The site on this target, an HTH cro/C1-type domain-containing protein from Lentisphaerota, posed a problem of mixed chemistry. Its short helices and loops placed positively charged arginines and small hydroxyl-bearing residues beside exposed nonpolar side chains, so a binder had to accommodate charge, hydrogen bonding and hydrophobic packing within one small area. All structures and binding outcomes described here were computed predictions, and none came from an assay.

Target sequence: MSDNINIYMPAEVSRILADRARKLRLQYRMRQVTLSEKSGVPAISIRRFESTGMISLSSLLKIAGALNCLDKFLELFPPHEAGTMAELERVEGKKSRQRGTL

Starting antibody Fv: VH: QVQLVQSGAEVKKPGASVKVSCRASGYNFTDYDISWVRQAPGQGLEWMGWIDAEFDVADYSQKLQGRVTMTTDTSTNTVYMELRTLQSDDTAVYYCARDEYDPKNPDDYNGMDVWGQGTTVTVSS VL: DVVMTQSPLSLPVTLGQPASISCRSSQSLLLGNRNNYLNWFQQGPGQSPRRLIYKASNRDSGVPDRFSGSGSGTDFTLKISRVEAEDVGVYYCMQNYDYPLTFGGGTKVEIK

Folding the sequences together gives this model.
């Protein structure tokens, strides 16, 4: 691993995420109102988020869902890894069934 | 209580600029955005843009893009709107208004709840 | 831009009688099945605008209960159940569903 330690304040991360979300929306050729309709987040709030980085977690997750990025949030705070073969087999079995529920 | 007090009337010649101030009181200034709305004589209301008071970040209507600048001064709880390259059809009453967020959902807005008294700007040769 | 169309443009009323103002938008202002992003403002003679109604039907604090808002999607109505002399002025609808924010052309209410 390189010694590239990024010391970000929470506000800086918010602005980075806002910029990335805006760029992804534009890559999909969406207007802010189109993202609003798809996510259920008011267009005014999307505009404020893209400009300031400020948004609630609930609304951010709705936007991420509309941009097909919701699963990336599940990579934060990872659960304890399965430690046995029996646990691994149970986890893989659940993965094949859960596709139908999500 | 919650108040927006605007600067006084201005008379300008075509090509000049005007800078209107809007001083807020009775609430936490950085918690709310400020919109600017103008009204030409005998006409309806036209939204010009808004500014986020906390981040000093503004968005303008496309019609005015390039001619308008909005700024804040948090030390005086004041928003400024400057309109450049004035023409006769910029003659109007200019209002600042506070954008109210929804108390139940702070990512949502209920519209402009408190308005300033208005600033008359007259552009004549 | 979302076009907001008000009718009537002029509404002469008799004191104590009801009044009704229509506002139609060029697109739906309903986000999901939840909120209609429609405001009503009143502007008395020589006055700045005052918000009456937000999100189509919510009366602002301090607004008399003779004012009510209704409608959804593209068609909205402001009603005054019994007009009083202080209700004279111009009424505007406004949408805050999409940018730019846009107002209706206004309805002038006056006592005949």
């Amino acid at each position: 691993m390189s010694d590239n330690i990024n010391i970000y304040m929470p506000a800086e991360v918010s602005r980075i995420l806002a910029d990335r979300a805006r760029k992804l929306r534009l890559q999909y050729r969406m207007r802010q109102v189109t993202l609003s309709e798809k996510s259920g987040v008011p267009a005014i709030s999307i505009r404020r988020f893209e400009s300031t980085g400020m948004i609630s977690l609930s609304s951010l997750l709705k936007i991420a869902g509309a941009l097909n990025c919701l699963d990336k949030f599940l990579e934060l705070f990872p659960p304890h890894e399965a430690g046995t073969m029996a646990e691994l087999e149970r986890v893989e079995g659940k993965k094949s069934r859960q596709r139908g529920t999500l | 209580q919650v108040q927006l007090v605007q600067s006084g009337a201005e008379v300008k010649k075509p090509g000049a600029s005007v800078k209107v101030s809007c001083r807020a009181s009775g609430y936490n200034f950085t918690d709310y955005d400020i919109s600017w709305v103008r009204q030409a004589p005998g006409q309806g209301l036209e939204w010009m843009g808004w500014i986020d008071a906390e981040f000093d970040v503004a968005d303008y209507s496309q019609k005015l893009q390039g001619r308008v600048t909005m700024t804040t001064d948090t030390s005086t709880n004041t928003v400024y709107m400057e309109l450049r390259t004035l023409q006769s059809d910029d003659t109007a009453v200019y209002y600042c208004a506070r954008d109210e967020y929804d108390p139940k959902n702070p990512d949502d807005y209920n519209g402009m709840d408190v308005w300033g008294q208005g600033t008359t700007v007259t552009v004549s040769s | 831009d979302v076009v907001m169309t008000q009718s009537p443009l002029s509404l002469p009323v008799t004191l104590g009688q009801p009044a009704s103002i229509s506002c139609r938008s060029s697109q739906s202002l309903l986000l999901g099945n939840r909120n209609n992003y429609l405001n009503w403002f009143q502007q008395g003679p020589g006055q700045s605008p005052r918000r009456l109604i937000y999100k189509a039907s919510n009366r602002d604090s301090g607004v008399p209960d003779r004012f009510s808002g209704s409608g959804s999607g593209t068609d909205f109505t402001l009603k005054i159940s019994r007009v009083e002399a202080e209700d004279v002025g111009v009424y505007y609808c406004m949408q805050n569903y999409d940018y730019p924010l846009t107002f209706g052309g206004g309805t002038k209410v006056e006592i005949k």

Residues are numbered sequentially along each chain, not by an antibody convention. Binder residues are labelled heavy or light, and unlabelled residues belong to the target. Each mutant was made from, and compared with, the best design up to that point, called the parent.

## Mutant 1

The edits were methionine in place of heavy Phe55, tyrosine in place of heavy Asp108 and glycine in place of light Leu31. Heavy Phe55, in CDR-H2, had rested on Thr52 and Met54. Heavy Asp108, in CDR-H3, and light Leu31, in CDR-L1, had both touched Pro42, with the leucine also reaching Gly40.

Predicted affinity fell sharply, and no reliable pose emerged. Glycine may have left the Pro42 loop uncovered, but the three effects could not be separated.

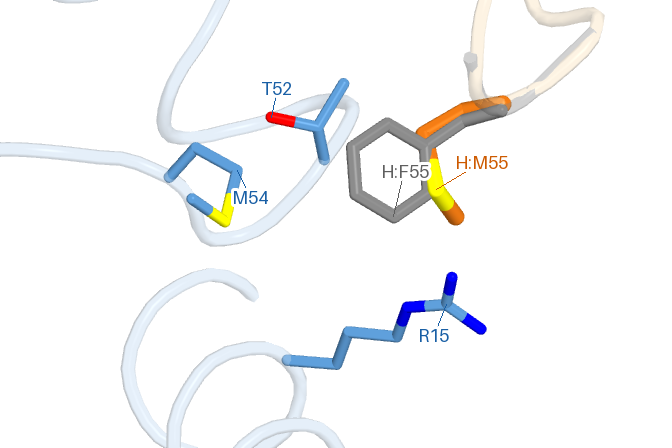
Methionine in place of heavy Phe55, overlaid on the parent's pose near Arg15, Thr52 and Met54, with the old side chain gray, the new one orange and target residues blue. The close-ups each come from a single predicted structure, whose polar contacts are dashed; only those that persist from model to model count as bonds in the text.

## Mutant 2

This mutant had glutamate in place of heavy Asp52 and valine in place of light Tyr99. The aspartate, in CDR-H2, had formed a salt bridge with Arg48 and touched Thr52, while the tyrosine, in CDR-L3, had lain against Ile44 and Arg47.

The pair was a predicted regression from the parent. The binding mode became uncertain, leaving open whether the longer acid or the shorter hydrophobe was responsible.

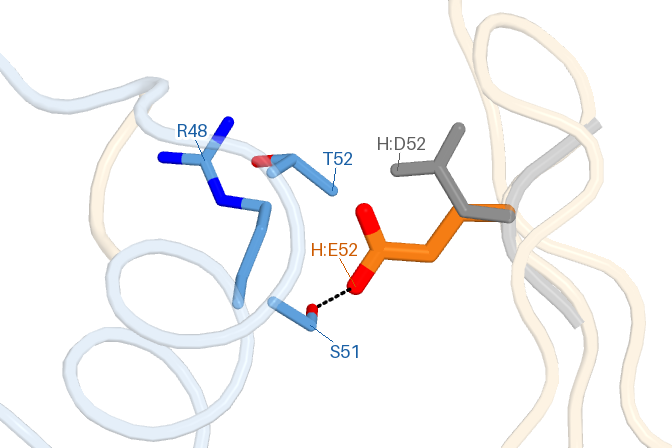
Glutamate in place of heavy Asp52, with Arg48, Ser51 and Thr52.

## Mutant 3

The sole edit was glutamate in place of heavy Asp59, a CDR-H2 residue that had lain against Arg47 in a salt bridge.

The mutant showed reduced predicted binding and could not be placed with confidence. Because the charge was conserved, the extra methylene probably put the carboxylate in a poorer position.

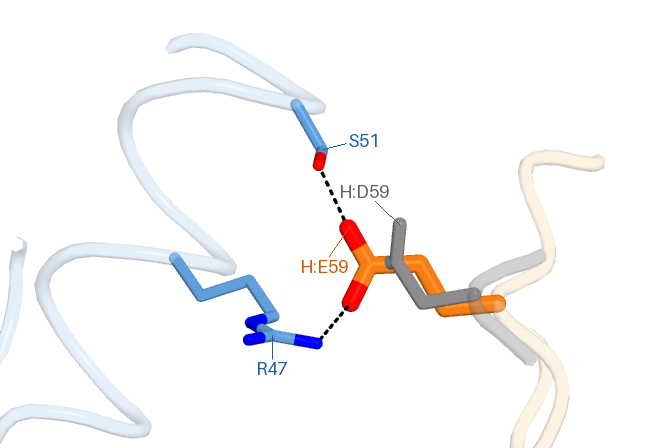
Glutamate in place of heavy Asp59, with Arg47 and Ser51.

## Mutant 4

Isoleucine was introduced in place of light Tyr99, whose ring had contacted Ile44 and Arg47.

Carrying this edit, the binder roughly matched the parent in predicted strength, and the parent was retained. The isoleucine kept the Arg47 contact but no longer reached Ile44, suggesting that an aromatic ring was dispensable here.

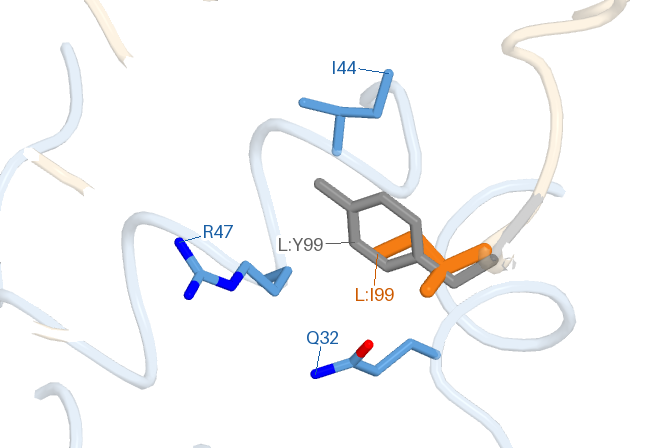
Isoleucine in place of light Tyr99, with Gln32, Ile44 and Arg47.

## Mutant 5

The edits were arginine in place of heavy Tyr109 and serine in place of light Tyr97. The heavy tyrosine, in CDR-H3, had touched Ile44 and Arg48 and hydrogen-bonded to the latter. The light tyrosine, in CDR-L3, had covered Val33 and hydrogen-bonded to Glu37.

The edits were predicted to leave the binder holding less tightly, and no dependable pose was obtained. Serine was probably too short to replace the ring's contacts, and arginine would have brought positive charge near Arg48.

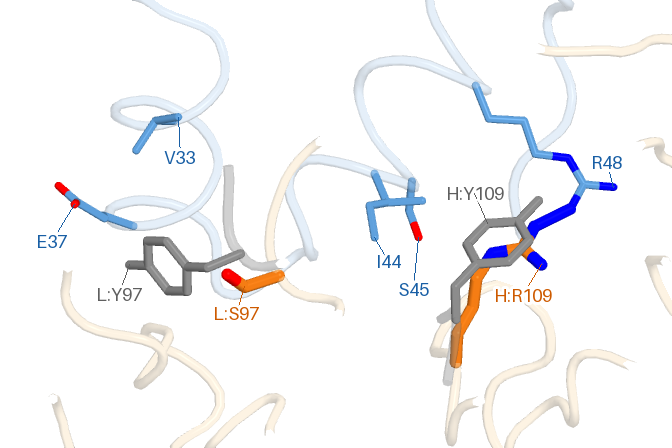
Serine in place of light Tyr97 and arginine in place of heavy Tyr109, with Val33, Glu37, Ile44 and Arg48.

## Mutant 6

Three edits fell in CDR-H2: glutamate in place of heavy Asp52, glutamine in place of heavy Phe55 and isoleucine in place of heavy Val57. The first two positions had supplied the Arg48 salt bridge and the packing on Thr52 and Met54, whereas the valine had only grazed Ser51.

Set against the parent, the mutant was about equal in predicted binding and was not adopted. The glutamate lost the salt bridge and lay on Thr52 and Met54. The glutamine touched Met54 and hydrogen-bonded to Arg15 and the Thr52 backbone, and the isoleucine met Ser51 and Thr52. These gains may have offset the lost ion pair.

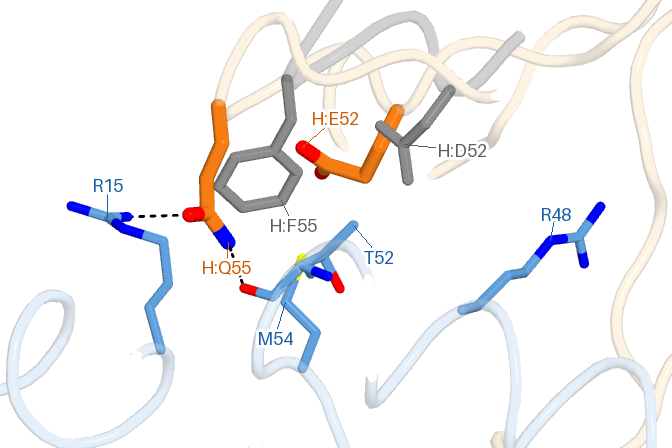
Glutamine in place of heavy Phe55 and glutamate in place of heavy Asp52, with Arg15, Arg48, Thr52 and Met54.

## Mutant 7

Glutamate in place of heavy Asp52, the partner of Arg48, was combined with arginine in place of heavy Phe55, the ring over Thr52 and Met54.

With these edits, predicted affinity decreased and the pose was unresolved. The new arginine may have been repelled by Arg15, although this mutant also lacked the heavy-chain isoleucine of mutant 6.

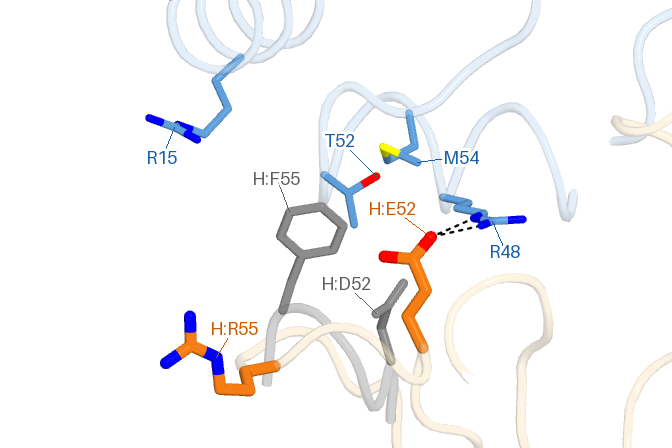
Glutamate in place of heavy Asp52 and arginine in place of heavy Phe55, with Arg15, Arg48, Thr52 and Met54.

## Mutant 8

The same two positions, facing Arg48, Thr52 and Met54, received tyrosine in place of heavy Asp52 and tryptophan in place of heavy Phe55.

The result was a large predicted improvement, and this mutant became the parent. The tyrosine spread across Arg48, Ser51 and Thr52, while the tryptophan kept the Thr52 and Met54 contacts. Aromatic rings can lie favorably against arginine, and the broader packing plausibly outweighed the salt bridge, though neither edit was made alone.

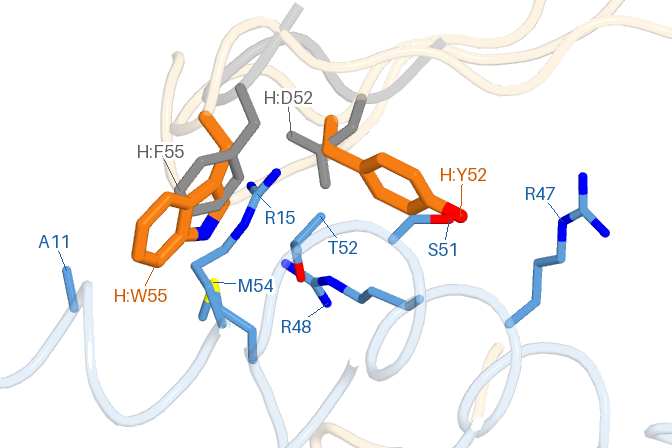
Tyrosine in place of heavy Asp52 and tryptophan in place of heavy Phe55, with Arg15, Arg48, Ser51, Thr52 and Met54.

## Mutant 9

This mutant had glutamate in place of heavy Tyr109 and glutamine in place of light Tyr37, in CDR-L1. The rings had rested on Ile44 and Pro42, respectively.

It showed greatly reduced predicted binding, without a credible pose. Both edits offered polar groups to nonpolar surfaces, which probably sacrificed packing.

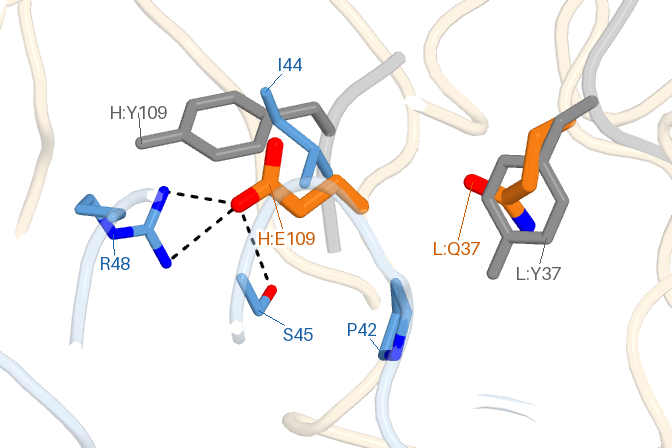
Glutamate in place of heavy Tyr109 and glutamine in place of light Tyr37, with Pro42, Ile44, Ser45 and Arg48.

## Mutant 10

The edits were lysine in place of heavy Tyr52, which had spanned Arg48, Ser51 and Thr52, and asparagine in place of heavy Pro106, a CDR-H3 residue that had just brushed Arg48.

Carrying both, the binder formed a much weaker predicted interaction than the parent, and its placement was uncertain. Exchanging a ring for a cation beside Arg48 was a plausible cause, though asparagine may also have altered the loop.

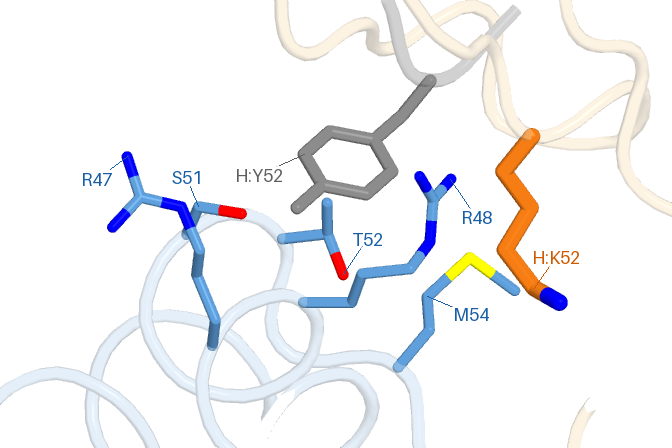
Lysine in place of heavy Tyr52, with Arg47, Arg48, Ser51 and Thr52.

## Mutant 11

This mutant combined tyrosine in place of heavy Asp33, tyrosine in place of heavy Asp108 and aspartate in place of light Tyr99. In the parent, heavy Asp33 of CDR-H1 had formed a salt bridge with Arg48, heavy Asp108 had skimmed Pro42 and Ser45, and light Tyr99 had packed against and hydrogen-bonded to Arg47.

The edits were predicted to leave the binder holding far less tightly. No trustworthy pose showed why, but the parent's contacts with both arginines had been disturbed at once.

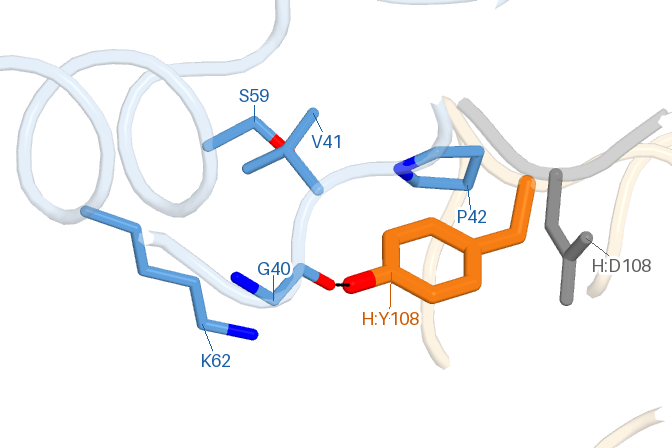
Tyrosine in place of heavy Asp108, with Gly40, Val41, Pro42, Ser59 and Lys62.

## Mutant 12

The only edit was glutamine in place of heavy Trp55, which had covered Thr52 and Met54.

Set against the parent, the mutant was superior in predicted binding and replaced it. The glutamine retained only the Thr52 contact, so the contacts did not explain the gain. The result did suggest that mutant 8 had owed more to its tyrosine than to its tryptophan.

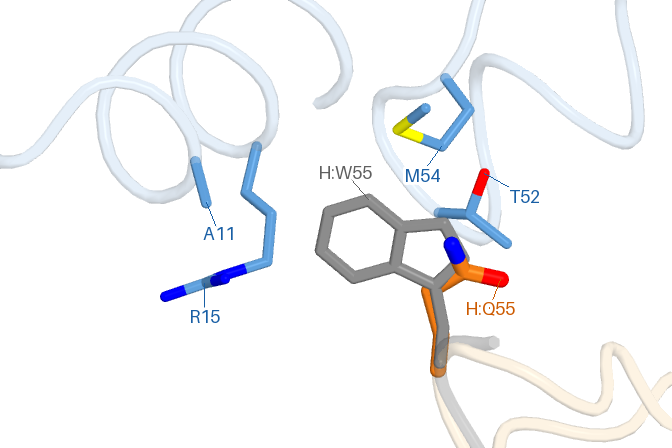
Glutamine in place of heavy Trp55, with Ala11, Arg15, Thr52 and Met54.

## Mutant 13

The edits were valine in place of heavy Tyr52, arginine in place of heavy Pro106 and methionine in place of heavy Asp108. The tyrosine had contacted Arg48, Ser51 and Thr52, while the proline and aspartate had lightly touched Arg48 and Pro42, respectively.

Predicted affinity decreased. The valine kept Arg48 and Thr52 but missed Ser51, and the other two new residues found no stable partner. Heavy Asp59 lost a hydrogen bond to Ser51, and heavy Asp107 lost its packing on Ser56. New contacts from heavy Glu54 to Met54, and from heavy Gln55 to Arg15 and Met54, apparently did not compensate.

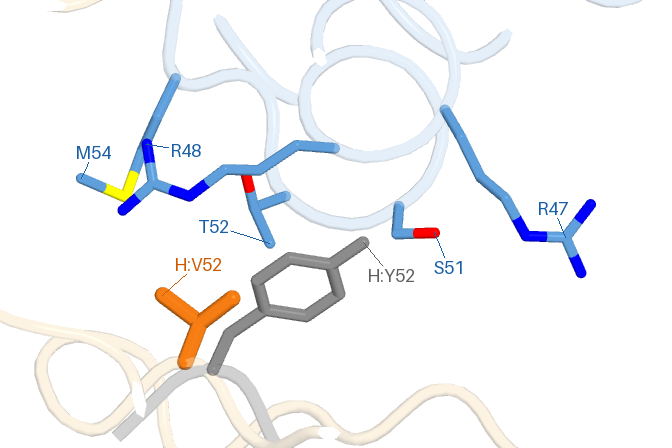
Valine in place of heavy Tyr52, with Arg48, Ser51, Thr52 and Met54.

## Mutant 14

This mutant had tryptophan in place of heavy Tyr101, valine in place of heavy Pro106 and methionine in place of light Tyr99. Heavy Tyr101, in CDR-H3, had lain against Arg48, which the proline only grazed, and light Tyr99 had rested on Arg47.

The combination was a predicted improvement and became the parent. The tryptophan covered Ile44, Ser45 and Arg48, the valine backbone hydrogen-bonded to Arg48, and the methionine reached both Ile44 and Arg47. Heavy Asp107 gained a salt bridge with Arg48 and bonded to Ser45 through its side chain instead of its backbone. Fuller enclosure of Ile44 and Arg48 probably helped, but no single edit could be credited.

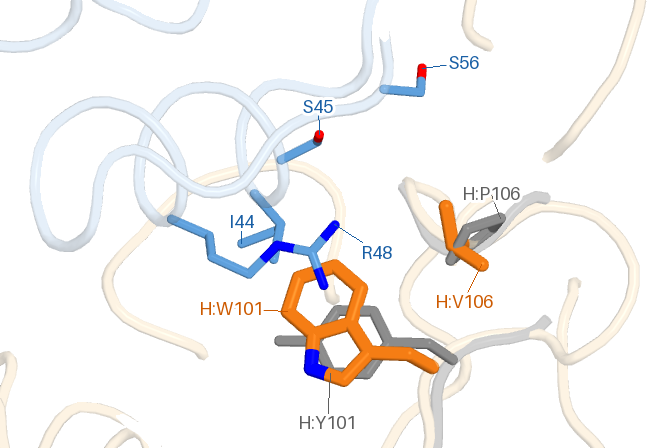
Tryptophan in place of heavy Tyr101 and valine in place of heavy Pro106, with Ile44, Ser45, Arg48 and Ser56.

## Mutant 15

The edits were glutamine in place of heavy Trp101, aspartate in place of heavy Val106 and histidine in place of light Leu31. The original residues had, respectively, covered Ile44, Ser45 and Arg48, hydrogen-bonded to Arg48 through the backbone, and touched Pro42.

The mutant showed reduced predicted binding. The glutamine scarcely reached Arg48, the aspartate made no lasting contact, and the histidine turned to Glu37 and Gly40 and hydrogen-bonded to Ser36. Heavy Asp33 took over the Arg48 salt bridge from heavy Asp107, and light Met99 left Ile44. The new polar contacts seemingly could not repay the lost packing.

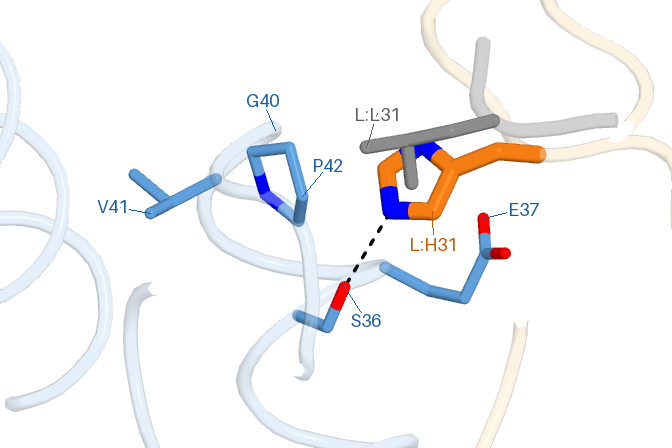
Histidine in place of light Leu31, with Ser36, Glu37, Gly40 and Pro42.

## Mutant 16

This mutant had leucine in place of heavy Tyr109 and, in CDR-L3, glycine in place of both light Asn96 and light Asp98. The tyrosine had packed against Ile44, the asparagine had brushed it, and the aspartate had touched Val33.

Carrying these edits, the binder formed a far weaker predicted interaction. The leucine still met Ile44, but the glycines made only glancing contacts, and light Gly98 no longer touched Val33. Heavy Asp107 lost its hydrogen bond to the Ser56 backbone, and light Arg34 came close to the like-charged Lys62. Two glycines may have loosened CDR-L3 and let the interface shift.

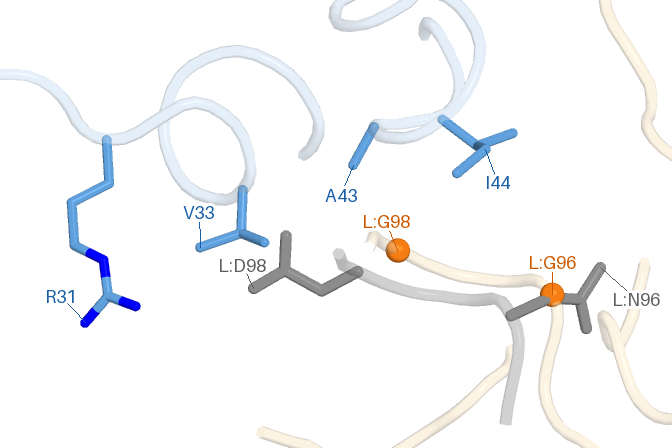
Glycine in place of light Asp98 and light Asn96, with Arg31, Val33, Ala43 and Ile44.

## The resulting design

Mutant 14 was the best design overall, with a confidently modelled interface and far stronger predicted binding than the starting Fv. It carried heavy Tyr52, Gln55, Trp101 and Val106, together with light Met99.

Final sequence: VH: QVQLVQSGAEVKKPGASVKVSCRASGYNFTDYDISWVRQAPGQGLEWMGWIYAEQDVADYSQKLQGRVTMTTDTSTNTVYMELRTLQSDDTAVYYCARDEWDPKNVDDYNGMDVWGQGTTVTVSS VL: DVVMTQSPLSLPVTLGQPASISCRSSQSLLLGNRNNYLNWFQQGPGQSPRRLIYKASNRDSGVPDRFSGSGSGTDFTLKISRVEAEDVGVYYCMQNYDMPLTFGGGTKVEIK

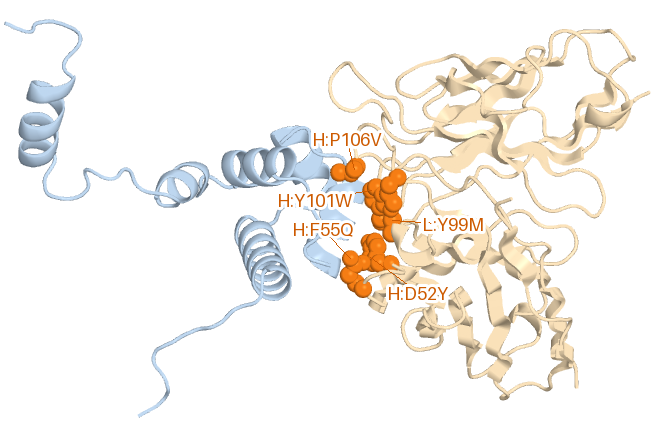
The final complex, with the target pale blue, the binder pale orange and side chains that differ from the start as orange spheres.

## What the predictions favored

The interface centered on Ile44 and Arg48. The predictions favored aromatic cover for both, from heavy Trp50, Trp101 and Tyr109 around Ile44 and from heavy Tyr52 and Trp101 against Arg48. Heavy Asp107, never edited, paired with Arg48 and hydrogen-bonded to Ser45, Ser56 and Ser59, while the heavy Val106 backbone added another bond to Arg48.

Two preferences rested on single edits: aspartate over glutamate at heavy 59, beside Arg47 and Ser51, and glutamine over tryptophan at heavy 55, beside Thr52. Light 99 accepted tyrosine, isoleucine or methionine against Arg47. Light Leu31 and Tyr37 supplied nonpolar cover for Pro42, and light Tyr97 bridged Val33 and Glu37.

The predictions disfavored new positive charges near the target's arginines, polar replacements for the rings over Pro42, Ile44 and Arg48, and glycines in the contacting light-chain loops. Those warnings came from combined edits and were therefore less certain for any one position.